Engineer: The target is methylated-DNA--protein-cysteine methyltransferase from Ruoffia.

Target sequence: MERKFTLSPTLYYTFHTVFNRLYTIASTEKGLAYVSPDDGDITILEKLFKGFTIQEDESINAESIKQLQEYTQGSRNEFDLVLDIQNGTPFQQSIWKALLDVPYGRTIHYGALAENINNPKAVRAVGGAVGQNPISIIIPCHRIIGKNGSLTGYNGGINVKMKLLDIEGIQYTG

Starting binder sequence: NQEYAGLTEEEREELAQAFEPVVNPFMQSMQEKFENGEEVTDEDEDEHYQAMKQVRQKFMEAKAQQ

This is the structural model for those sequences.
């Protein structure tokens, strides 16, 4: 029989408007866990954070929001935030961690990303990792672009990807 | 990005919407290849690049006629 005294972990969310869309910003006690343009729909949090108590708390997210504002305004090039990546397969997590090493204003091709983590089989996870990035903008999947600078997919839509690339001064072609 | 420099925010959103029907199938095809242990080839990427250029060109031509 399970003991009743085990406390459930808590996910603390708030909303913030980025690019005219309502983003969900959510943190655990360990760090920032979720950033996504969900337009106020928090039902996805119950799927992604099973077993968590989910409650609203703006104050724990205030520093993340401040840094996001500075980035979107062009006054911040790097995030200084502790991340708590709760989701994804081990391969997806390795891809997200490798993306964190792609600097502001730089890009990476899918094949080069797989090579950076020294696992050729990671190529199989790249598409899923891009589509399931739990911490948008901070994990910079927008910096993955195709051959000759062509736009590829982005989990917030191509409009958001174009805005992020423009902020960073990155050249891309349609 | 010099080809986009004269677009308003609304026009950039329209262009992004015009890209979605090309980008979404390409991403789906890439995901399926990744899951099957196949590689996205230079030819696959060249086809995608050319399709994206066609979308951009049609968009900019239509805008120039307004």
């Amino acid at each position: 029989m399970e003991r009743k005294f085990t406390l459930s972990p808590t996910l603390y969310y708030t909303f913030h408007t980025v690019f005219n869309r309502l983003y969900t910003i959510a943190s655990t006690e360990k760090g920032l866990a979720y950033v996504s343009p969900d337009d106020g729909d928090i039902t996805i949090l119950e799927k992604l954070f099973k077993g968590f108590t989910i409650q609203e708390d703006e104050s724990i997210n205030a520093e993340s929001i401040k840094q996001l504002q500075e980035y979107t305004q062009g006054s911040r090039n790097e995030f200084d935030l502790v991340l708590d990546i709760q989701n994804g397969t081990p391969f997806q997590q390795s891809i997200w961690k490798a993306l964190l090493d792609v600097p502001y204003g730089r890009t990476i091709h899918y094949g080069a990303l797989a090579e950076n983590i020294n696992n050729p089989k990671a190529v199989r996870a790249v598409g899923g990792a891009v589509g399931q990035n739990p911490i948008s903008i901070i994990i910079p999947c927008h910096r993955i672009i195709g051959k000759n600078g062509s736009l590829t997919g982005y989990n917030g839509g191509i409009n958001v990807k174009m805005k992020l690339l423009d902020i960073e001064g990155i050249q891309y072609t349609g | 990005n010099q080809e986009y420099a004269g677009l308003t925010e609304e026009e950039r959103e329209e262009l992004a919407q015009a890209f979605e029907p090309v980008v979404n199938p390409f991403m789906q095809s890439m995901q399926e290849k990744f899951e099957n242990g196949e590689e996205v080839t230079d030819e696959d990427e060249d086809e995608h690049y050319q399709a994206m250029k066609q979308v951009r060109q049609k968009f900019m031509e239509a805008k120039a006629q307004q």

All structures and binding outcomes here are computed predictions, not experimental measurements.

The first round is R12K. True or false: it changes binding very little.

Analyst: False; predicted binding improves. In the binder's first helix, Arg12 forms a salt bridge with target Asp166. Lysine keeps that bridge and also lies against target Met162, which may explain the gain. Nearby, binder Glu9 loses its salt bridge to target Lys163 and sits close to the like-charged Asp166. R12K enters the parent sequence, the best design so far, on which each new edit is made.

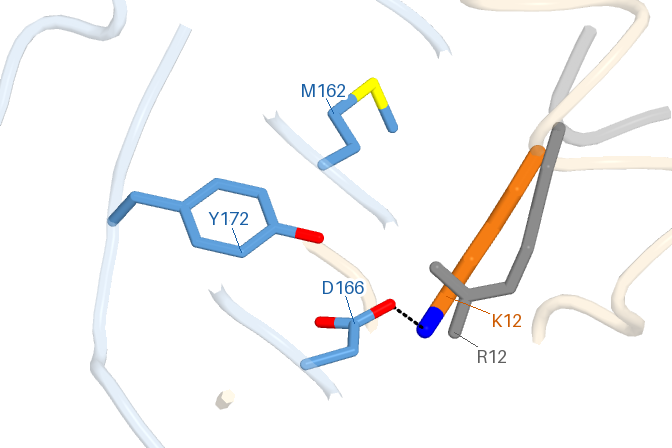
R12K beside target Met162, Asp166 and Tyr172, with the old side chain gray, the new one orange and target residues blue. Throughout, dashed lines are the polar contacts of just the one model drawn; the discussion ignores those that don't recur across predictions.

Engineer: Would V40A hurt the binder's grip on the target?

Analyst: Yes, it is predicted to weaken binding greatly. Val40, in a binder loop, rests against target Arg124 and hydrogen-bonds to it through the backbone. The alanine variant cannot be placed reliably on the target, so lost packing from the smaller side chain is only a possible cause. Valine stays.

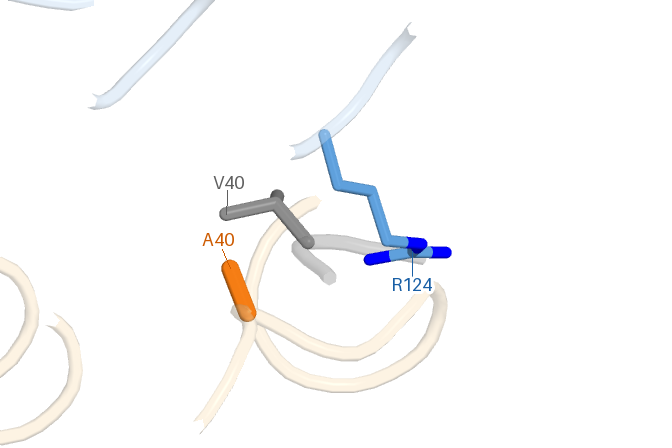
V40A beside target Arg124.

Engineer: My colleague thinks Y4V binds more poorly than the parent sequence. Is that true?

Analyst: Yes, the prediction agrees. The binder's loop residue Tyr4 touches target Met162, Tyr172 and Thr173, and hydrogen-bonds to the Thr173 backbone. Valine keeps only Tyr172, and binder Asn1 and Glu3 also lose contacts. Tyrosine's long, polar-tipped ring probably helps hold this end of the chain, and it is retained.

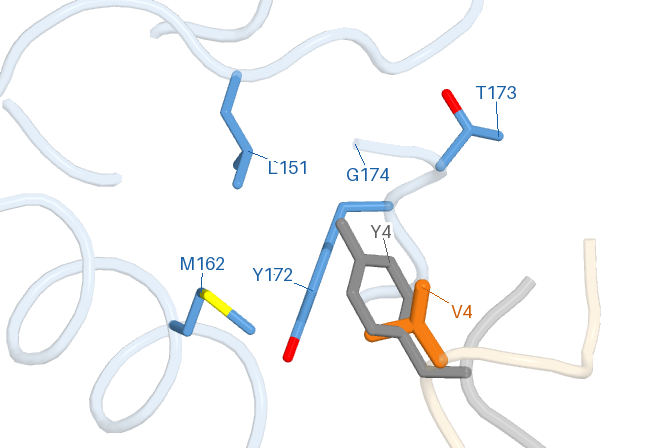
Y4V with target Met162, Tyr172 and Thr173.

Engineer: With E45D, does the binder become less sticky toward the target?

Analyst: Yes, far less sticky in the prediction. Glu45, in the binder's second helix, hydrogen-bonds to target His109 and the backbone of target Lys147. No dependable bound arrangement emerges with aspartate. Since the charge is unchanged, the likely problem is its shorter reach. The edit is dropped.

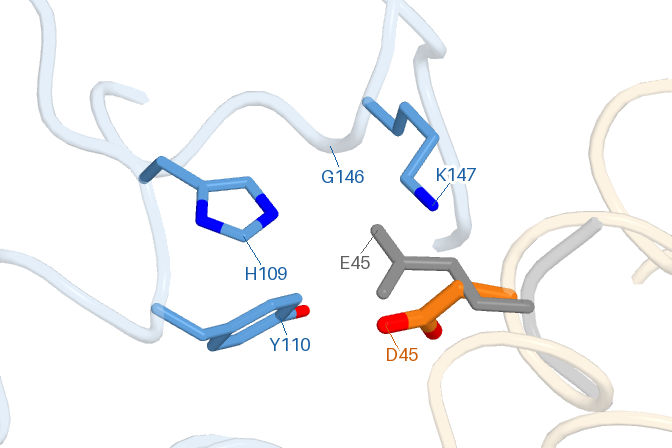
E45D laid onto the parent's pose, with target His109, Tyr110, Gly146 and Lys147.

Engineer: Describe the binding consequence of A16F.

Analyst: Decline, and the predicted drop is large. Ala16, in the binder's first helix, sits against target Asn159. The phenylalanine variant yields no trustworthy complex to inspect, but a bulky ring may simply not fit where the helix approaches the target. It is not kept.

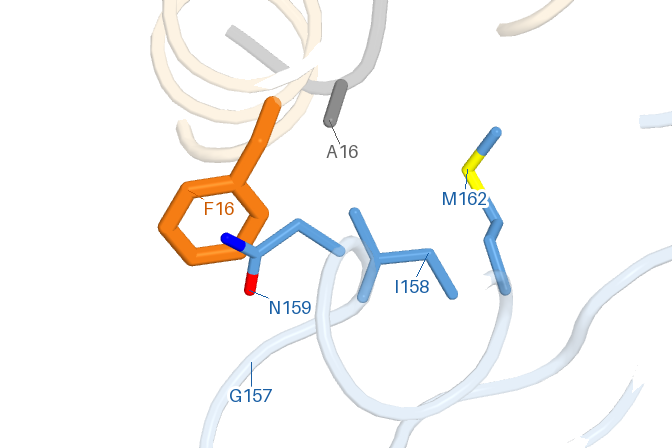
A16F with target Gly157, Ile158, Asn159 and Met162.

Engineer: Give a verdict on E39N: tighter, looser, or the same binding?

Analyst: Looser, as modelled. The binder's loop residue Glu39 leans on target Arg124. Asparagine keeps that contact, adds target Val123 and hydrogen-bonds to the Arg124 backbone. However, binder Glu13, Met30 and Phe34 lose contacts elsewhere. Those losses, or removing a negative charge near arginine, may outweigh the local gains. Glutamate stays.

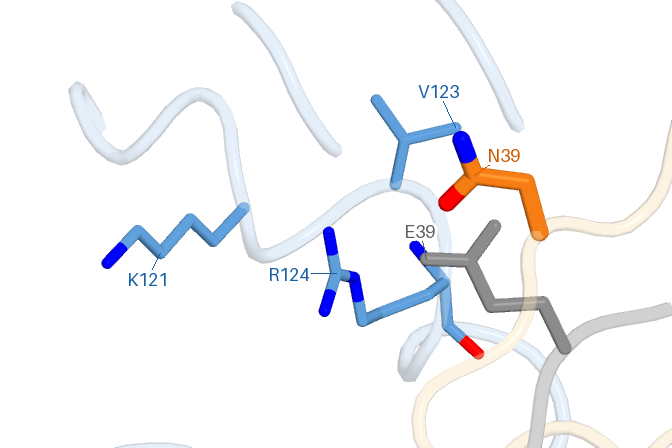
E39N with target Lys121, Val123 and Arg124.

Engineer: True or false: compared with the parent sequence, Y4M changes binding very little.

Analyst: False; computed binding deteriorates, so binder Tyr4 remains. Like valine, methionine touches target Tyr172 but gives up Met162 and Thr173, including the backbone hydrogen bond. A longer nonpolar chain apparently cannot replace the ring and its hydroxyl either.

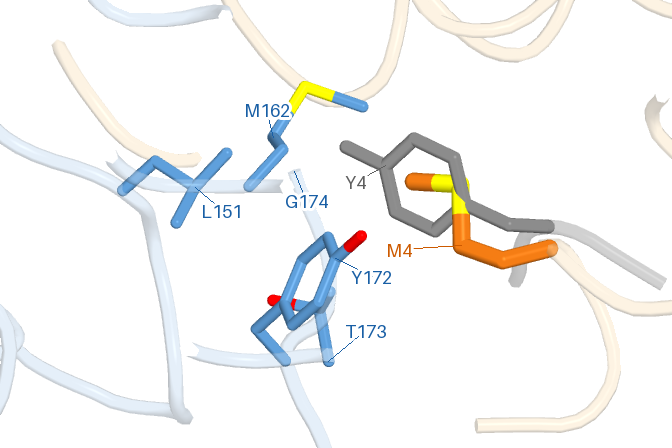
Y4M with target Met162, Tyr172 and Thr173.

Engineer: Would Y49E hurt the binder's grip?

Analyst: Yes, it is expected to weaken binding. Tyr49, in the binder's second helix, spreads across target Asn148, Ser150 and Gly174. Glutamate gains a hydrogen bond to Asn148 but leaves the other residues untouched. The ring's broader coverage seems worth more than that bond, and the edit is discarded.

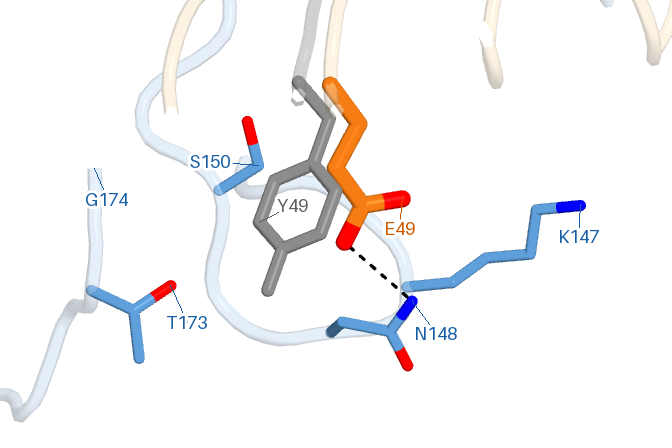
Y49E with target Asn148, Ser150 and Gly174.

Engineer: Is it true, as my colleague thinks, that E9I binds more poorly than the parent sequence?

Analyst: No, it is predicted to bind more strongly. Glu9, in the binder's first helix, sits near target Asp166, and both are negative. Isoleucine makes no lasting target contact, so the benefit plausibly comes from relieving repulsion. Binder Ala16 also gains target Ile158, and binder Phe19 gains target Leu151 and Gly174, though some contacts near the binder's N-terminus disappear. E9I joins R12K in the parent sequence.

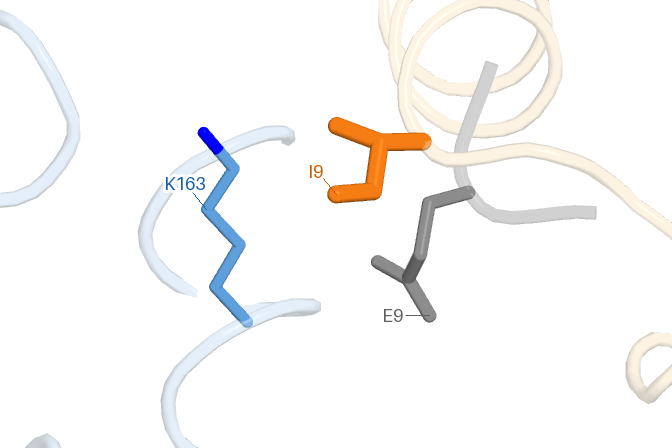
E9I with target Lys163.

Engineer: Does F26H make the binder less sticky?

Analyst: Yes, less sticky by the prediction. Phe26, in the binder's first helix, only grazes target Tyr110 and Thr152, and histidine holds no steady contact. Binder Ala16, Phe19 and Glu20 all lose their packing against target Ile158, suggesting that the nonpolar ring helps position the helix. Phenylalanine stays.

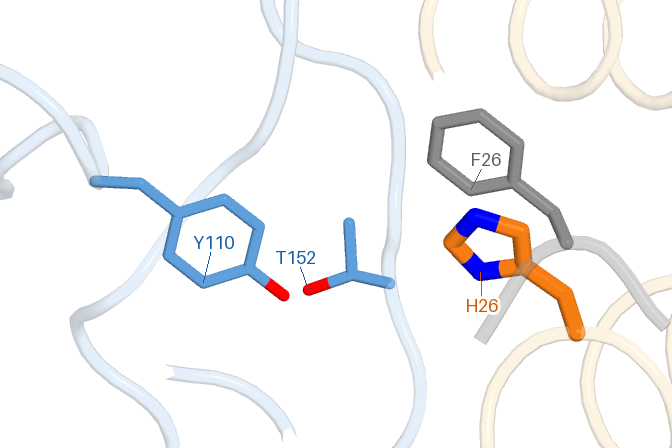
F26H with target Tyr110 and Thr152.

Engineer: What is the binding consequence of Q31N?

Analyst: None; predicted binding is about the same. At this position in the binder's first helix, both amides contact target Gly127, so the shorter one seems adequate, although binder Phe19 loses touch with target Ile158. The parent sequence is unchanged.

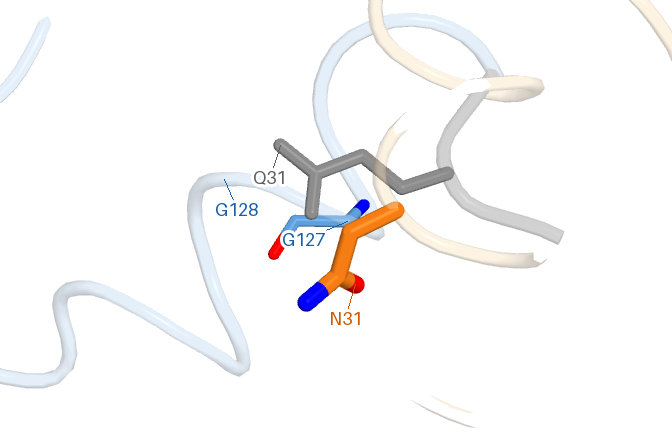
Q31N with target Gly127 and Gly128.

Engineer: Your verdict on F19M: tighter, looser, or the same?

Analyst: Much looser, as computed. From the binder's first helix, Phe19 nestles among target Leu151, Ile158, Met162 and Gly174. Methionine merely brushes Leu151, and binder Val23 and Arg56 lose contacts too. This largely hydrophobic patch appears to need a broad, rigid ring to fill it. The edit is rejected.

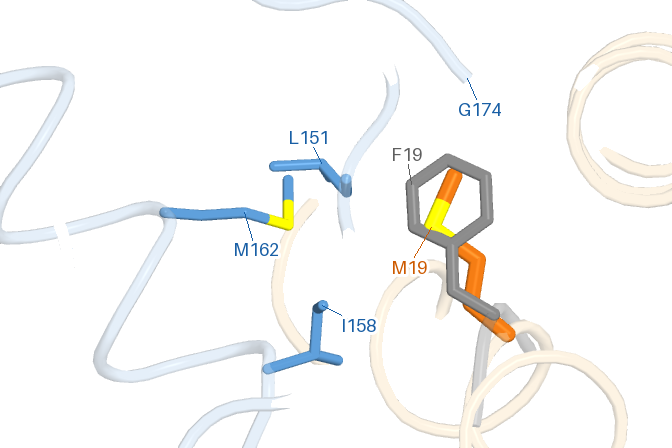
F19M with target Leu151, Ile158, Met162 and Gly174.

Engineer: True or false: F26N changes binding very little.

Analyst: False; predicted binding deteriorates sharply. Asparagine loses binder Phe26's faint contact with target Tyr110 and Thr152, while binder Phe19, Val23 and Phe34 each lose some packing. The direct contacts hardly explain so large an effect. As with histidine, a more polar residue may disturb how the helix sits. Phe26 remains.

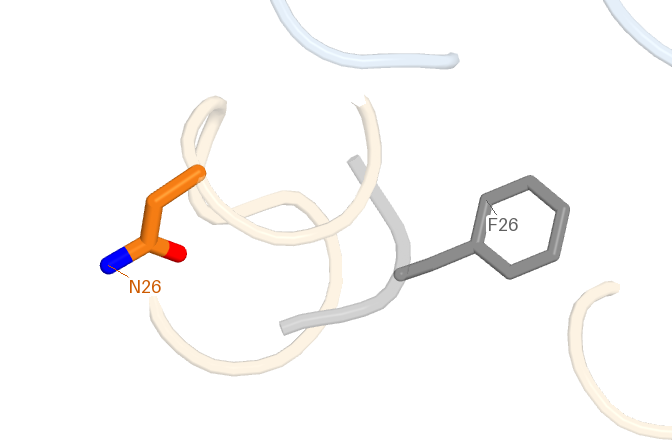
F26N, with the parent binder laid onto the variant's pose and no target residue near enough to draw.

Engineer: Would V40A hurt the grip of the current parent sequence, which now carries E9I?

Analyst: Yes, modelled binding weakens, though less severely than in the earlier round. Binder Val40 now rests on target Tyr110. Alanine has no consistent target contact, and binder Met30 also loses Tyr110. Valine's partner differs between the parents, but its bulk seems useful in both, and it stays.

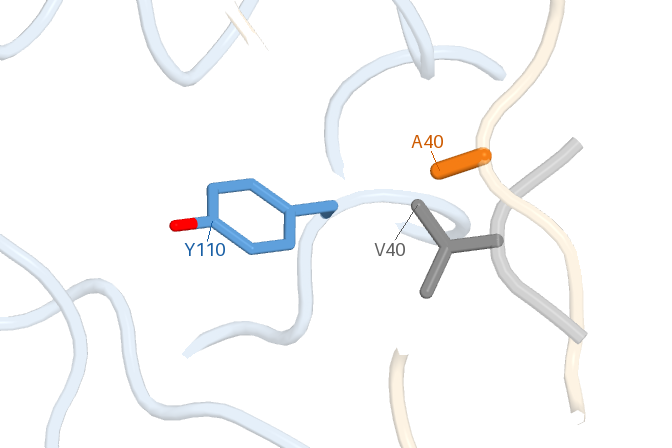
V40A beside target Tyr110.

Engineer: My colleague expects M52Q to bind more poorly than the parent sequence. Is that so?

Analyst: Yes, that matches the prediction. Met52, in the binder's second helix, touches target Gly174. Glutamine adds target Ser150 and Leu151, with a hydrogen bond to the Leu151 backbone, while binder Phe34 loses target Tyr110. The richer local contacts do not explain the decline; stripping water from an amide may cost more than they return. Methionine is kept.

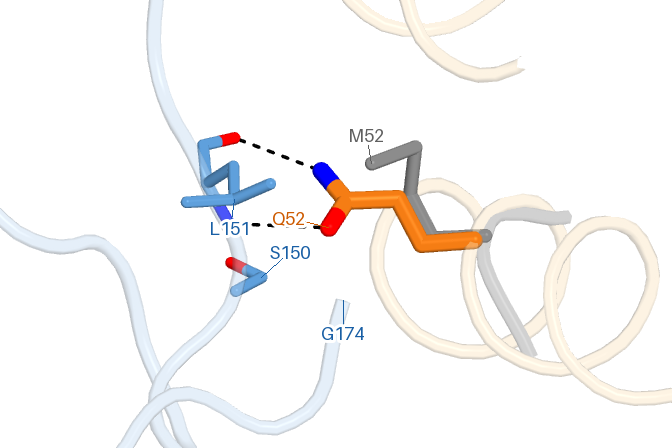
M52Q with target Ser150, Leu151 and Gly174.

Engineer: With A16G, does the binder become less sticky?

Analyst: No, it is predicted to become stickier. Binder Ala16 presses against target Ile158 and Asn159, whereas glycine only skims them and Met162. Contacts shift elsewhere: binder Phe26 and Met27 gain packing with target Thr152 and Tyr154, respectively, and binder Asp46 gains a salt bridge to target Lys147, while binder Phe19, Glu20 and Val23 lose some packing. Glycine usually destabilizes helices, but less bulk here may let the binder settle better, consistent with A16F. A16G joins the parent sequence.

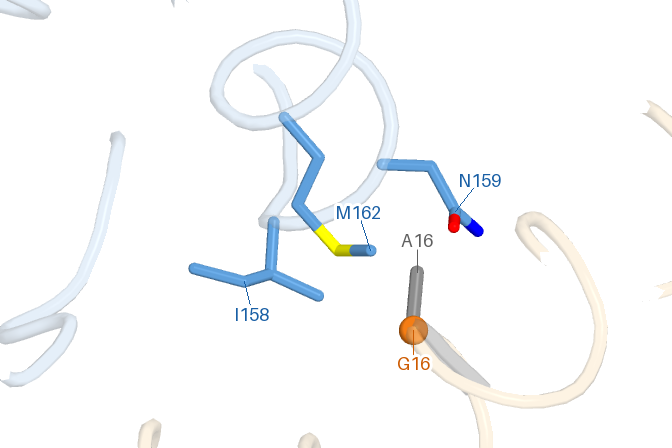
A16G with target Ile158, Asn159 and Met162.

Engineer: Sum up the effect of V23A on binding.

Analyst: Decline, according to the prediction. In the binder's first helix, valine and alanine both touch target Ile158, and binder Phe19 and Glu20 even regain contact with it. The contacts therefore leave this result unexplained, though alanine offers less nonpolar surface to bury. Valine stays.

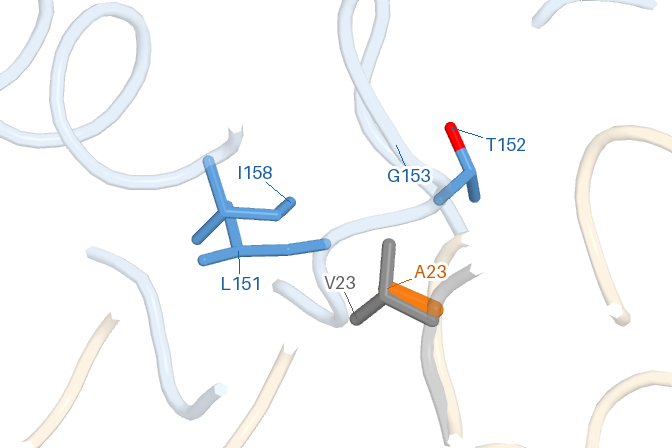
V23A with target Leu151, Thr152, Gly153 and Ile158.

Engineer: Give a verdict on E45W: tighter, looser, or the same?

Analyst: Far looser, as modelled. In this parent, binder Glu45 hydrogen-bonds to target His109, Tyr110 and the Lys147 backbone. Tryptophan lies against target Gly146, Lys147, Ser150 and Thr152 but makes none of those bonds. Together with E45D, this suggests that the site needs a hydrogen-bond acceptor with glutamate's reach. The edit is not adopted.

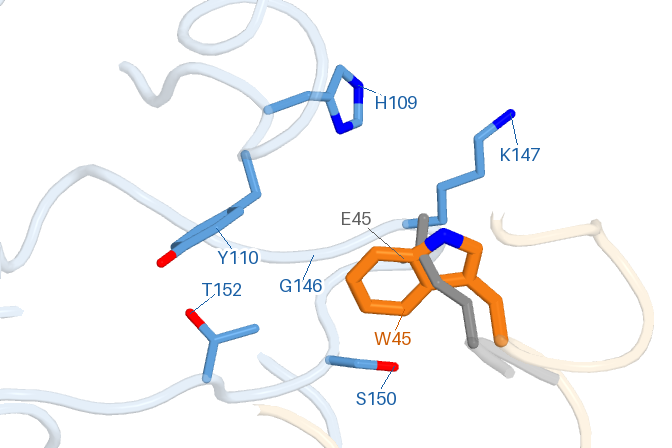
E45W with target His109, Tyr110, Gly146, Lys147, Ser150 and Thr152.

Engineer: Which design is best overall?

Analyst: R12K+E9I+A16G, with a confidently modelled interface and far better predicted binding than the starting design.

Final sequence: NQEYAGLTIEEKEELGQAFEPVVNPFMQSMQEKFENGEEVTDEDEDEHYQAMKQVRQKFMEAKAQQ

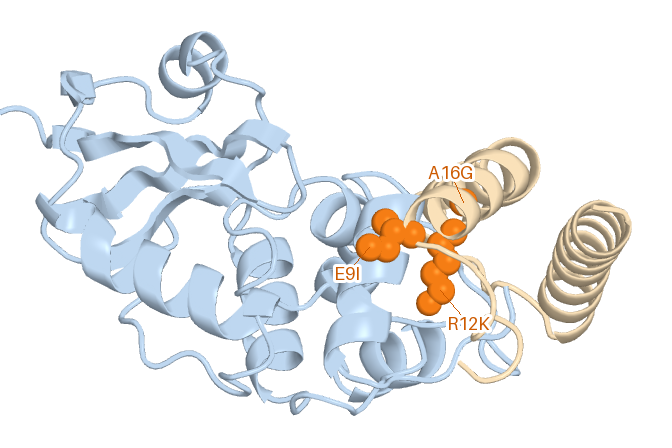
The final complex, with the target pale blue, the binder pale orange and the R12K+E9I+A16G positions shown as orange spheres.

Engineer: What does this target want from a binder?

Analyst: The predictions favor an aromatic anchor, binder Phe19, against target Leu151, Met162 and Gly174, and a polar anchor, binder Glu45, reaching target His109, Tyr110 and the Lys147 backbone. Around them, they favor binder Tyr4 beside target Tyr172 and Thr173, binder Tyr49 beside target Asn148, and the binder's nonpolar Val23, Phe26, Val40 and Met52. Phe26 matters more than its light contact suggests.

Near target Asp166, they favor lysine at binder position 12 and uncharged isoleucine over glutamate at 9. Binder position 16 does best with glycine, 39 prefers glutamate to asparagine, and 31 accepts either amide.

They disfavor bulk at binder position 16, shortening or enlarging Glu45, replacing the tested aromatic rings, trimming Val23 or Val40, and exchanging Tyr49 or Met52 for a more polar residue, even when that adds a hydrogen bond.